# Nanobody substitutions against a bacterial limonene-1,2-epoxide hydrolase

Target, limonene-1,2-epoxide hydrolase: MTRPVDPDQIVRDFSAAWGRADLDYIMDAFAEDAVYHNMPMQPLEGKVAIRAGIEAFLKQSPGGIDFEIVNQVSAGSLVMNERVDTFENEGSKTAAAVAGFFEIDAEGKIKIWRDYFDMGAFQAS

Starting nanobody, numbered sequentially along the chain: QVQLQESGGGLVQPGGSLRLSCAASGSISIFLALGWYRQPPGKQREWVATISSRGKTNYADSVKGRFAISRDNAKNTVYLQMNDLKPEDTAVYYCNALFRLQLSWGQGTQVTVSS

A model of the two together, with the target as the first chain:
């Protein structure tokens, strides 16, 4: 059964929630067995691990992340985007170019999220 | 992927000192924060100290004034200097590192404070 699931819009709404630092919305968007993977790191498997990472991040960057979607395409359950991710920590802003891959399940939840990026974008100046 | 390895734990008398080290397999300059947690016997893991990428330190109330976190980017190492140790400080100590939304953890080092 297919409900009116719109993967493109789901990812846009999810992205906007990060700008609000809306932890409850962000966590509800993940499937129970979701995998979030920053590709140079180990994947985070399941909502417990994902929540722990988000809480640690928001402690350092309470304003969340501004996901500026430059380009986004979807095909079936898959979404890919090109973003500039900006966050502030201790008065300094970090902006990084990121390519994201998302798989949305039949319930409209994010099952897979992979981010591809240059590690050098995150080095301290 | 970055790996973290703690060392420097051991048995110490109350009032004593230990210095824990956490060696990273890669550059620590990429981490938004580095920190120490501990898990006392039979209890949940609890936060101890954090050092930011710019060197700002924060501590749990239970260790303020006794513990000092520091970092050496050239050696890719984070330290925890623990002074005036108490039996309540007995725990497995873990270092961690935050990159974006992902935490990496070490394997832990045992600290035992006993008379």
């Amino acid at each position: 059964m297919t409900r009116p699931v719109d993967p493109d819009q789901i990812v846009r709404d999810f992205s906007a929630a990060w700008g609000r630092a809306d932890l409850d919305y962000i966590m509800d968007a993940f499937a129970e067995d979701a995998v979030y993977h920053n590709m140079p790191m180990q994947p985070l498997e399941g909502k417990v691990a994902i929540r722990a990472g988000i809480e640690a991040f928001l402690k350092q960057s309470p304003g969340g992340i501004d996901f500026e979607i430059v380009n986004q395409v979807s095909a079936g359950s898959l979404v890919m985007n090109e973003r500039v991710d900006t966050f502030e920590n201790e008065g300094s802003k970090t902006a990084a170019a990121v390519a994201g891959f998302f798989e949305i399940d039949a319930e409209g939840k994010i099952k897979i999220w992979r981010d591809y990026f240059d590690m050098g974008a995150f080095q301290a100046s | 992927q970055v790996q973290l390895q703690e060392s420097g734990g051991g048995l110490v008398q109350p009032g004593g000192s230990l210095r824990l080290s956490c060696a990273a397999s890669g550059s620590i300059s990429i981490f938004l924060a580095l920190g120490w947690y501990r898990q006392p016997p039979g209890k949940q893991r609890e936060w101890v100290a954090t050092i930011s990428s710019r060197g700002k330190t924060n501590y749990a109330d239970s260790v303020k004034g006794r513990f000092a976190i520091s970092r050496d980017n050239a050696k890719n190492t984070v330290y925890l200097q623990m002074n005036d140790l108490k039996p309540e400080d007995t725990a497995v100590y873990y270092c961690n590192a935050l990159f974006r939304l992902q935490l990496s953890w070490g394997q832990g080092t045992q600290v035992t404070v006993s008379s």

Nothing here is measured in a laboratory; structures and outcomes alike are computed predictions.

## Trial 1: T50E/S52I

T50E/S52I ranks worse than the starting design, which remains the running best. Both positions lie in CDR2, where T50 only grazes target Q60 and S52 hydrogen-bonds to target E90. The variant has no reliable modelled pose. A new negative charge near E90 or a bulky residue replacing the serine could be responsible, but the pair cannot be separated.

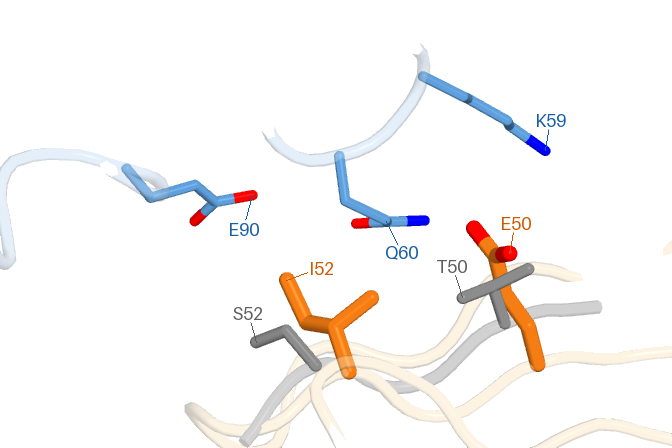
T50E/S52I near target K59, Q60 and E90, with old side chains in gray, new ones in orange and target residues in blue. Each close-up shows one of several predicted models, with close polar atoms joined by dashes; a bond that most other predictions lack is treated as absent in the text.

## Trial 2: L101I/S104L

L101I/S104L, in CDR3, is a better predicted binder and becomes the running best. I101 keeps leucine's place among target W18, Y36, I54 and F57, a largely aromatic pocket suited to a hydrophobic side chain. S104 hardly reaches target M41, whereas L104 packs against it, as binder V2 now does too. Covering this methionine is a plausible gain, though neither substitution is tested alone.

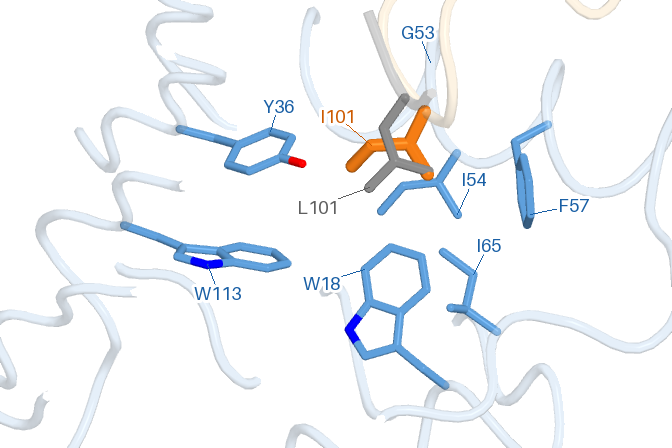
L101I among target W18, Y36, I54 and F57.

## Trial 3: I30L

I30L leaves the ranking about the same and is not kept. In CDR1, I30 rests on target F122 and Q123; leucine retains Q123 and trades F122 for M119. One nonpolar contact replaces another, which suggests that this patch accepts either isomer.

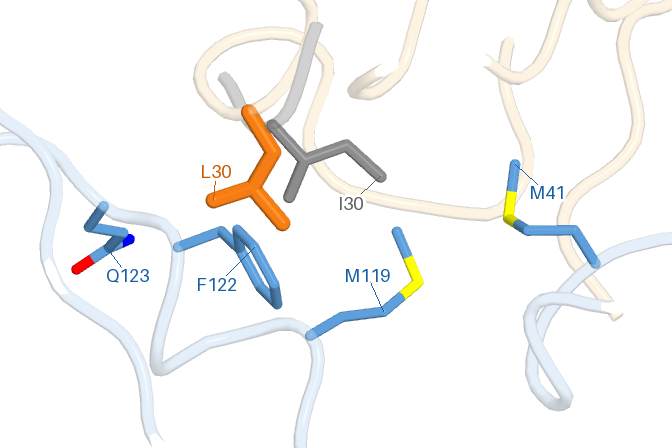
I30L beside target M119, F122 and Q123.

## Trial 4: S52G

The predicted effect of S52G is neutral, and the running best stands. Glycine gives up the serine's hydrogen bond to target E90, and neighboring binder S53 loses one to E90 as well. These bonds may be worth little, since water can satisfy a loop glutamate, or a new backbone bond between binder S29 and target A124 may compensate.

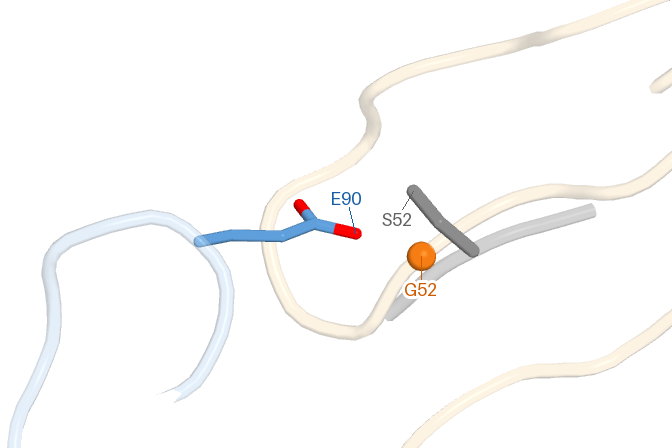
S52G next to target E90.

## Trial 5: F99M

F99M ranks far worse and is discarded. The CDR3 phenylalanine packs against target N38, M41, F117, M119 and F122. Methionine reaches all but N38, while binder S53 and R54 lose bonds to target E90. With so much of the local contact retained, the large drop may reflect shape: a flexible chain probably fills this aromatic and methionine cluster less well than a rigid, flat ring.

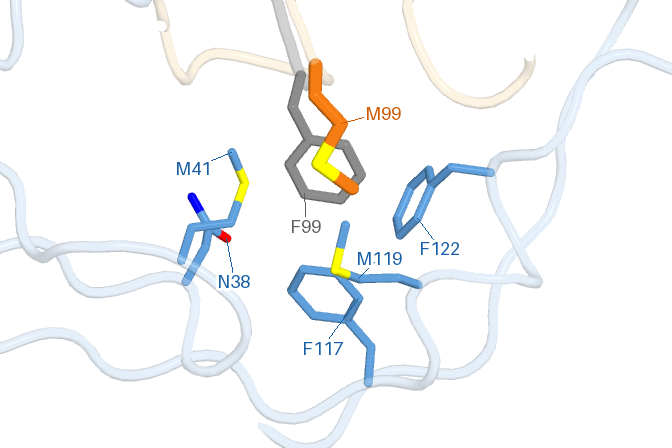
F99M among target N38, M41, F117, M119 and F122.

## Trial 6: I30V/R54V/L98M

I30V/R54V/L98M is a poorer predicted binder, so none of the three is carried forward. V30 keeps target F122 and Q123 and adds M119 and G120. In CDR3, M98 adds target F57 to the leucine's A56 and Q60. The clearest loss is in CDR2, where R54 hydrogen-bonds to target E90 and S92 but valine merely lies against E90. That loss may contribute, although this trial cannot apportion the blame.

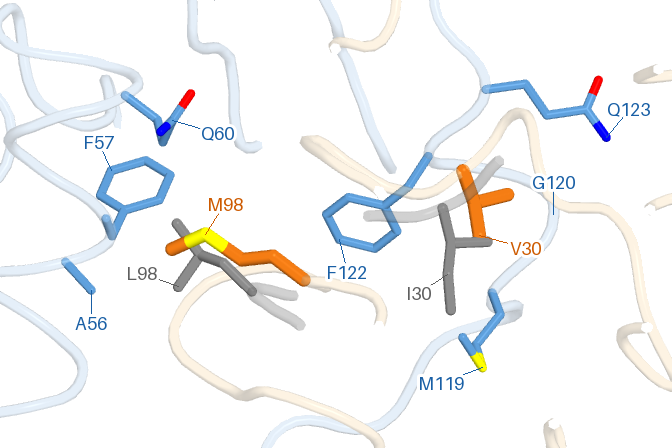
I30V and L98M with target A56, F57, Q60, M119, F122 and Q123.

## Trial 7: R100K

R100K ranks level with the running best and is not adopted. R100, in CDR3, forms salt bridges with target D85 and D115, but also sits close to the like-charged target R83. Lysine keeps the D115 bridge and the packing on target F122, and hydrogen-bonds to target N38. Losing D85 may be offset by that bond and by relief from R83. Either positive residue appears to serve.

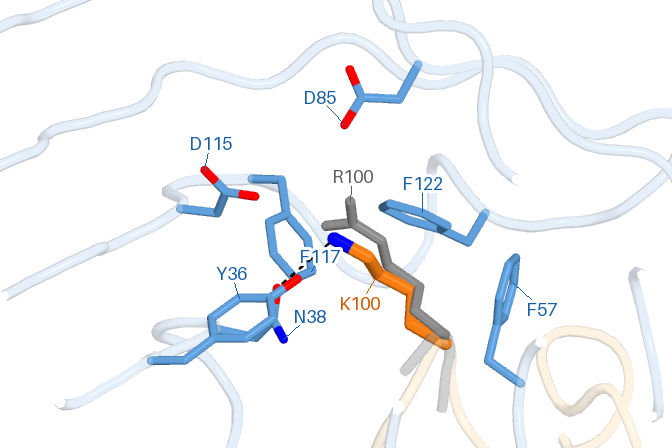
R100K near target N38, D85, D115 and F122.

## Trial 8: L98M

On its own, L98M is predicted to impair binding severely, and leucine stays. Methionine again touches target A56, F57 and Q60, but binder L32 loses target Q60 and binder L103 loses target A52. The longer side chain may disturb how its neighbors sit on this helix, so an added contact need not be a gain. The drop exceeds that of trial 6, which suggests that the accompanying substitutions there soften it.

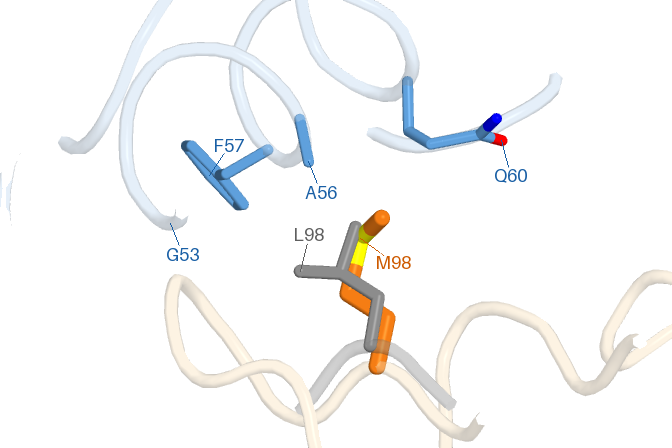
L98M against target A56, F57 and Q60.

## Trial 9: L98V/L103Y

L98V/L103Y ranks far worse and is dropped. The two CDR3 leucines share one target helix, L98 on A56 and Q60, and L103 on A52, G53 and A56. The variant cannot be placed with confidence. Valine may fall short of the helix, or tyrosine may be too large for a close approach to its alanines and glycine.

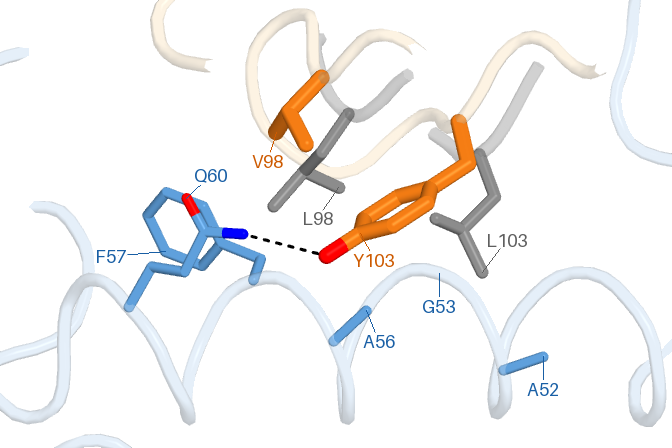
L98V/L103Y along target A52, G53, A56 and Q60.

## Trial 10: Q102G

The predicted effect of Q102G is negative, leaving the running best unchanged. This CDR3 glutamine hydrogen-bonds to target N38 and the backbone of target Q42, while lying against target M41 and L44. Glycine only brushes N38 and L44. The likely cost is the loss of an amide that ties the two loops together, perhaps along with extra backbone flexibility.

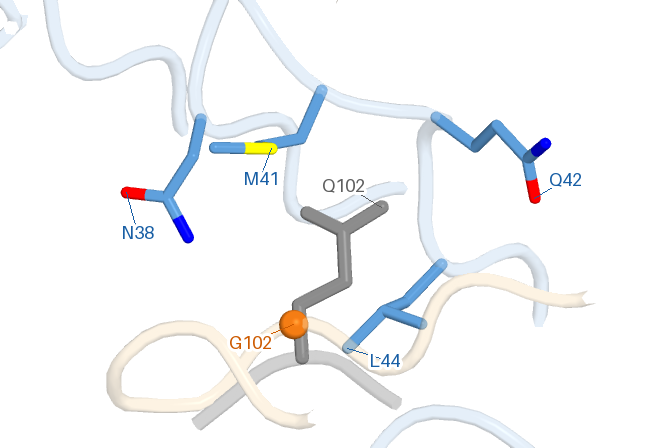
Q102G beside target N38, M41, Q42 and L44.

## Trial 11: S52K

S52K also ranks worse and is set aside. Lysine might seem a natural partner for target E90, yet it lies against the glutamate without a salt bridge, and the hydrogen bonds from binder S52 and S53 disappear. Glycine loses those same bonds at no overall cost, so the bulk or charge of lysine is the likelier problem.

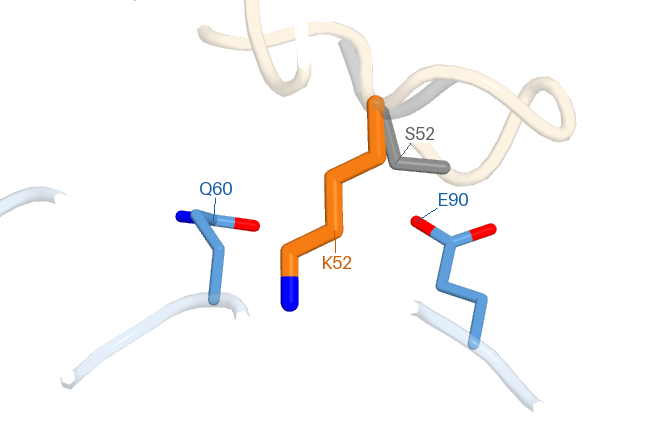
S52K near target Q60 and E90.

## Trial 12: F99Y

F99Y is a much poorer predicted binder, so phenylalanine is retained. Tyrosine still meets target M41, F117, M119 and F122 but loses N38, and binder V2 and I30 slip off target M41 and F122, respectively. Its hydroxyl finds no hydrogen-bond partner on the target. Together with F99M, this suggests a site that wants a ring with no polar addition.

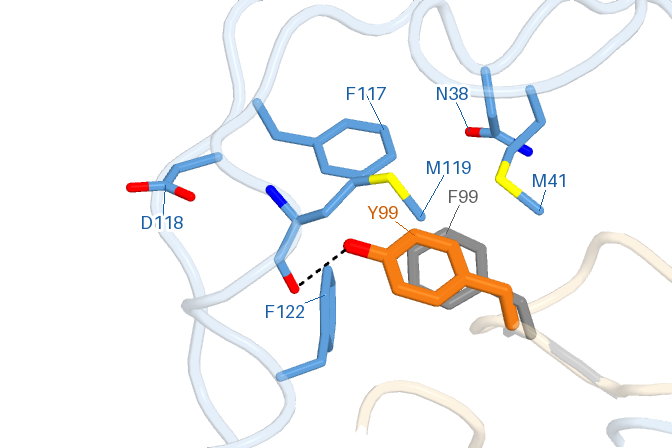
F99Y among target N38, M41, F117, M119 and F122.

## Trial 13: L32N

L32N is predicted to impair binding greatly and is not kept. L32, in CDR1, sits between target F57 and F87 and also touches target Q60 and N89. With asparagine, no dependable pose emerges. The two side chains are similar in size, so the probable cause is a polar amide that would have to shed water to sit between two phenylalanines.

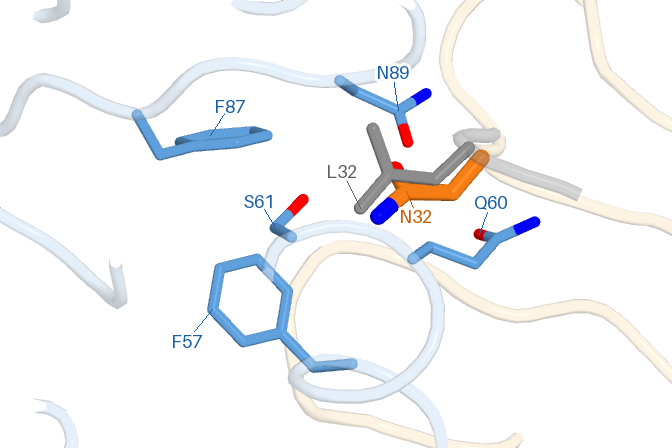
L32N among target F57, Q60, F87 and N89.

## Trial 14: S52G/R54H/Q102N

S52G/R54H/Q102N ranks better and takes over as the running best. G52 gives up the serine's bond to target E90. H54 keeps the arginine's backbone bond to E90 and its packing there, while its other hydrogen bonds are absent from this model. N102 lets go of target L44 but, unlike glycine, preserves the bonds to target N38 and the Q42 backbone. Binder I101 picks up L44, and binder R100 gains target F117.

The shorter amide may let CDR3 settle more closely. S52G alone is neutral and the other two are not isolated, so the credit belongs to the combination.

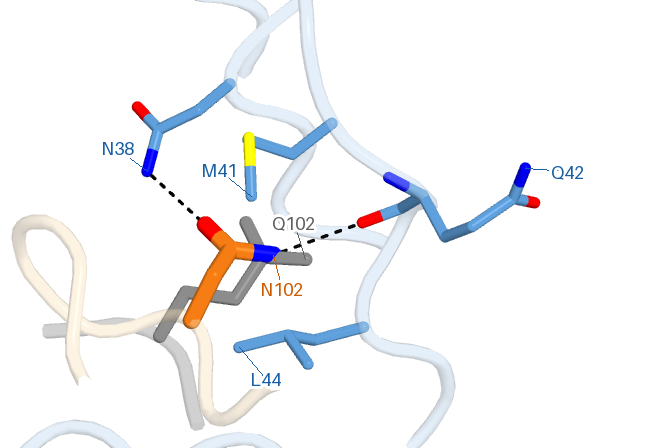
Q102N beside target N38, M41, Q42 and L44.

## Trial 15: I30N/L98N/I101P

The predicted effect of I30N/L98N/I101P is strongly negative, and the running best holds. Beforehand, I30 rests on target Q123, L98 on target A56 and Q60, and I101 among target Y36, L44, G53, I54 and F57. Afterward the pose is too uncertain to read. Two hydrophobic residues become polar and proline constrains the CDR3 backbone, any of which could contribute.

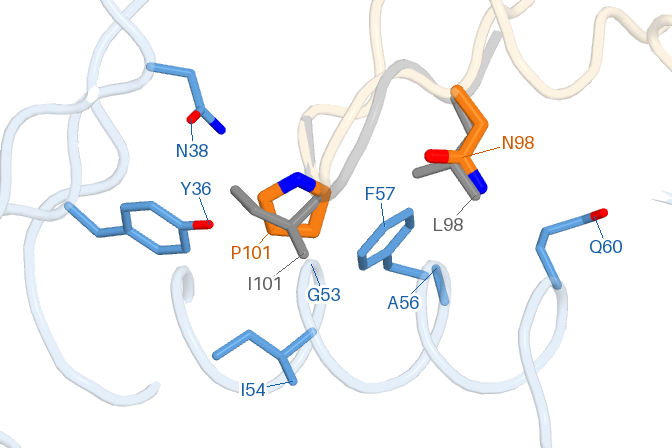
L98N and I101P near target Y36, I54, A56, F57 and Q60.

## Trial 16: L32M/G52S

L32M/G52S ranks worse and is not carried forward. M32 touches the same target residues as leucine, F57, Q60, F87 and N89, and S52 restores the hydrogen bond to target E90. Elsewhere, binder R100 loses its bond to target N38 and its salt bridge to target D115. Serine and glycine rank alike in trial 4, which casts suspicion on methionine, but the background has since changed.

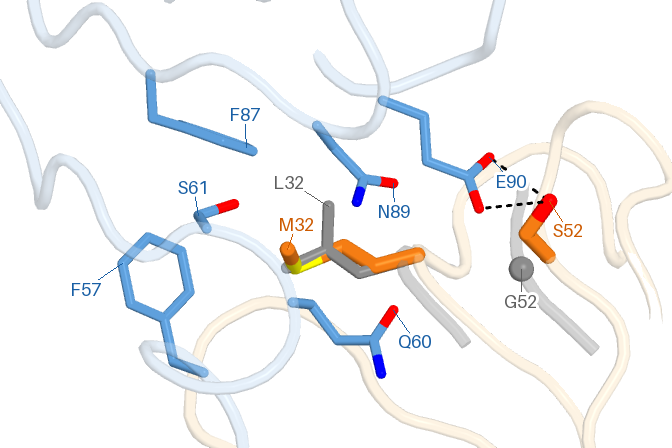
L32M/G52S with target F57, Q60, F87, N89 and E90.

## Trial 17: L103I

L103I is predicted to improve binding and becomes the running best. Leucine and isoleucine both pack against target A56, so the contacts do not explain the gain. Isoleucine branches closer to the backbone and might steady this part of CDR3, but that is conjecture.

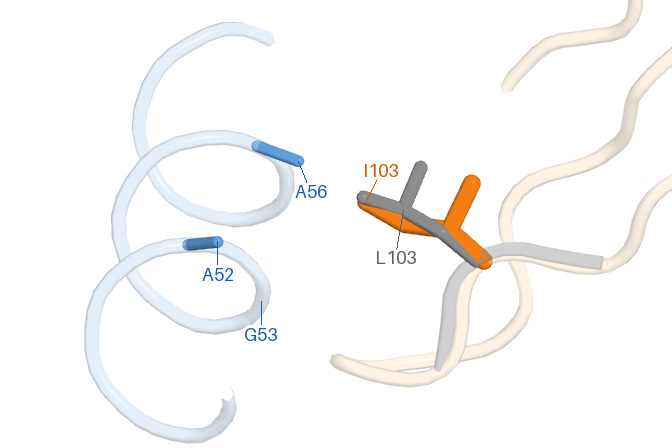
L103I against target A52, G53 and A56.

## Trial 18: R100Y

R100Y is a poorer predicted binder, so arginine stays. Tyrosine keeps target F122, gains target F57, I65 and F87, and hydrogen-bonds to target D85. It gives up the salt bridges to D85 and D115, the bond to N38 and the packing on F117. Since lysine is tolerated here, positive charge seems to matter more than extra hydrophobic contact.

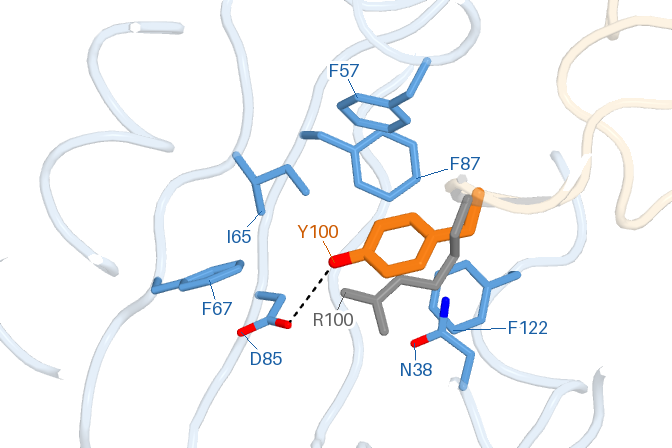
R100Y among target N38, F57, I65, D85, F87 and F122.

## The final design

The overall best comes from trial 17 and carries S52G/R54H/L101I/Q102N/L103I/S104L. It ranks far better than the start, and its interface is predicted with confidence.

Final nanobody: QVQLQESGGGLVQPGGSLRLSCAASGSISIFLALGWYRQPPGKQREWVATIGSHGKTNYADSVKGRFAISRDNAKNTVYLQMNDLKPEDTAVYYCNALFRINILWGQGTQVTVSS

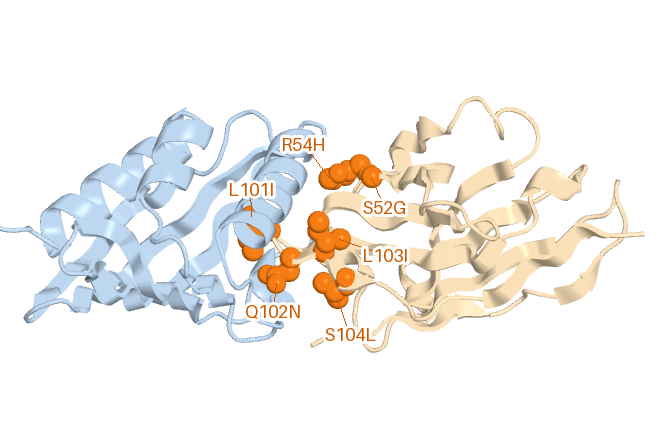
The whole final complex, with the target in pale blue, the binder in pale orange and side chains that differ from the start as orange spheres.

## What this target wants from a binder

The predictions favor an interface carried by CDR3, with support from L32 in CDR1. Three hydrophobic binder positions are especially sensitive: phenylalanine at 99 against target M41, F117, M119 and F122, leucine at 98 on target A56 and Q60, and leucine at 32 between target F57 and F87. Isoleucine is preferred at 103 on target A56. The pairing of I101, in the pocket lined by target Y36, I54 and F57, with L104 on target M41 is also favored.

Two polar needs sit among these contacts. Binder position 100 does best with arginine or lysine facing the target's aspartates, and position 102 with an amide that bonds to target N38 and the Q42 backbone. At the edges, position 30 accepts isoleucine or leucine, position 52 favors glycine or serine, and histidine suits 54 in combination with G52 and N102.

The predictions argue against methionine at 98 or 99, tyrosine at 99 or 100, asparagine at 32, lysine at 52 and glycine at 102. Variants that put methionine in place of a well-seated hydrophobic residue consistently rank worse even when most contacts survive, so the modelled gains come from conservative adjustments that preserve side-chain fit.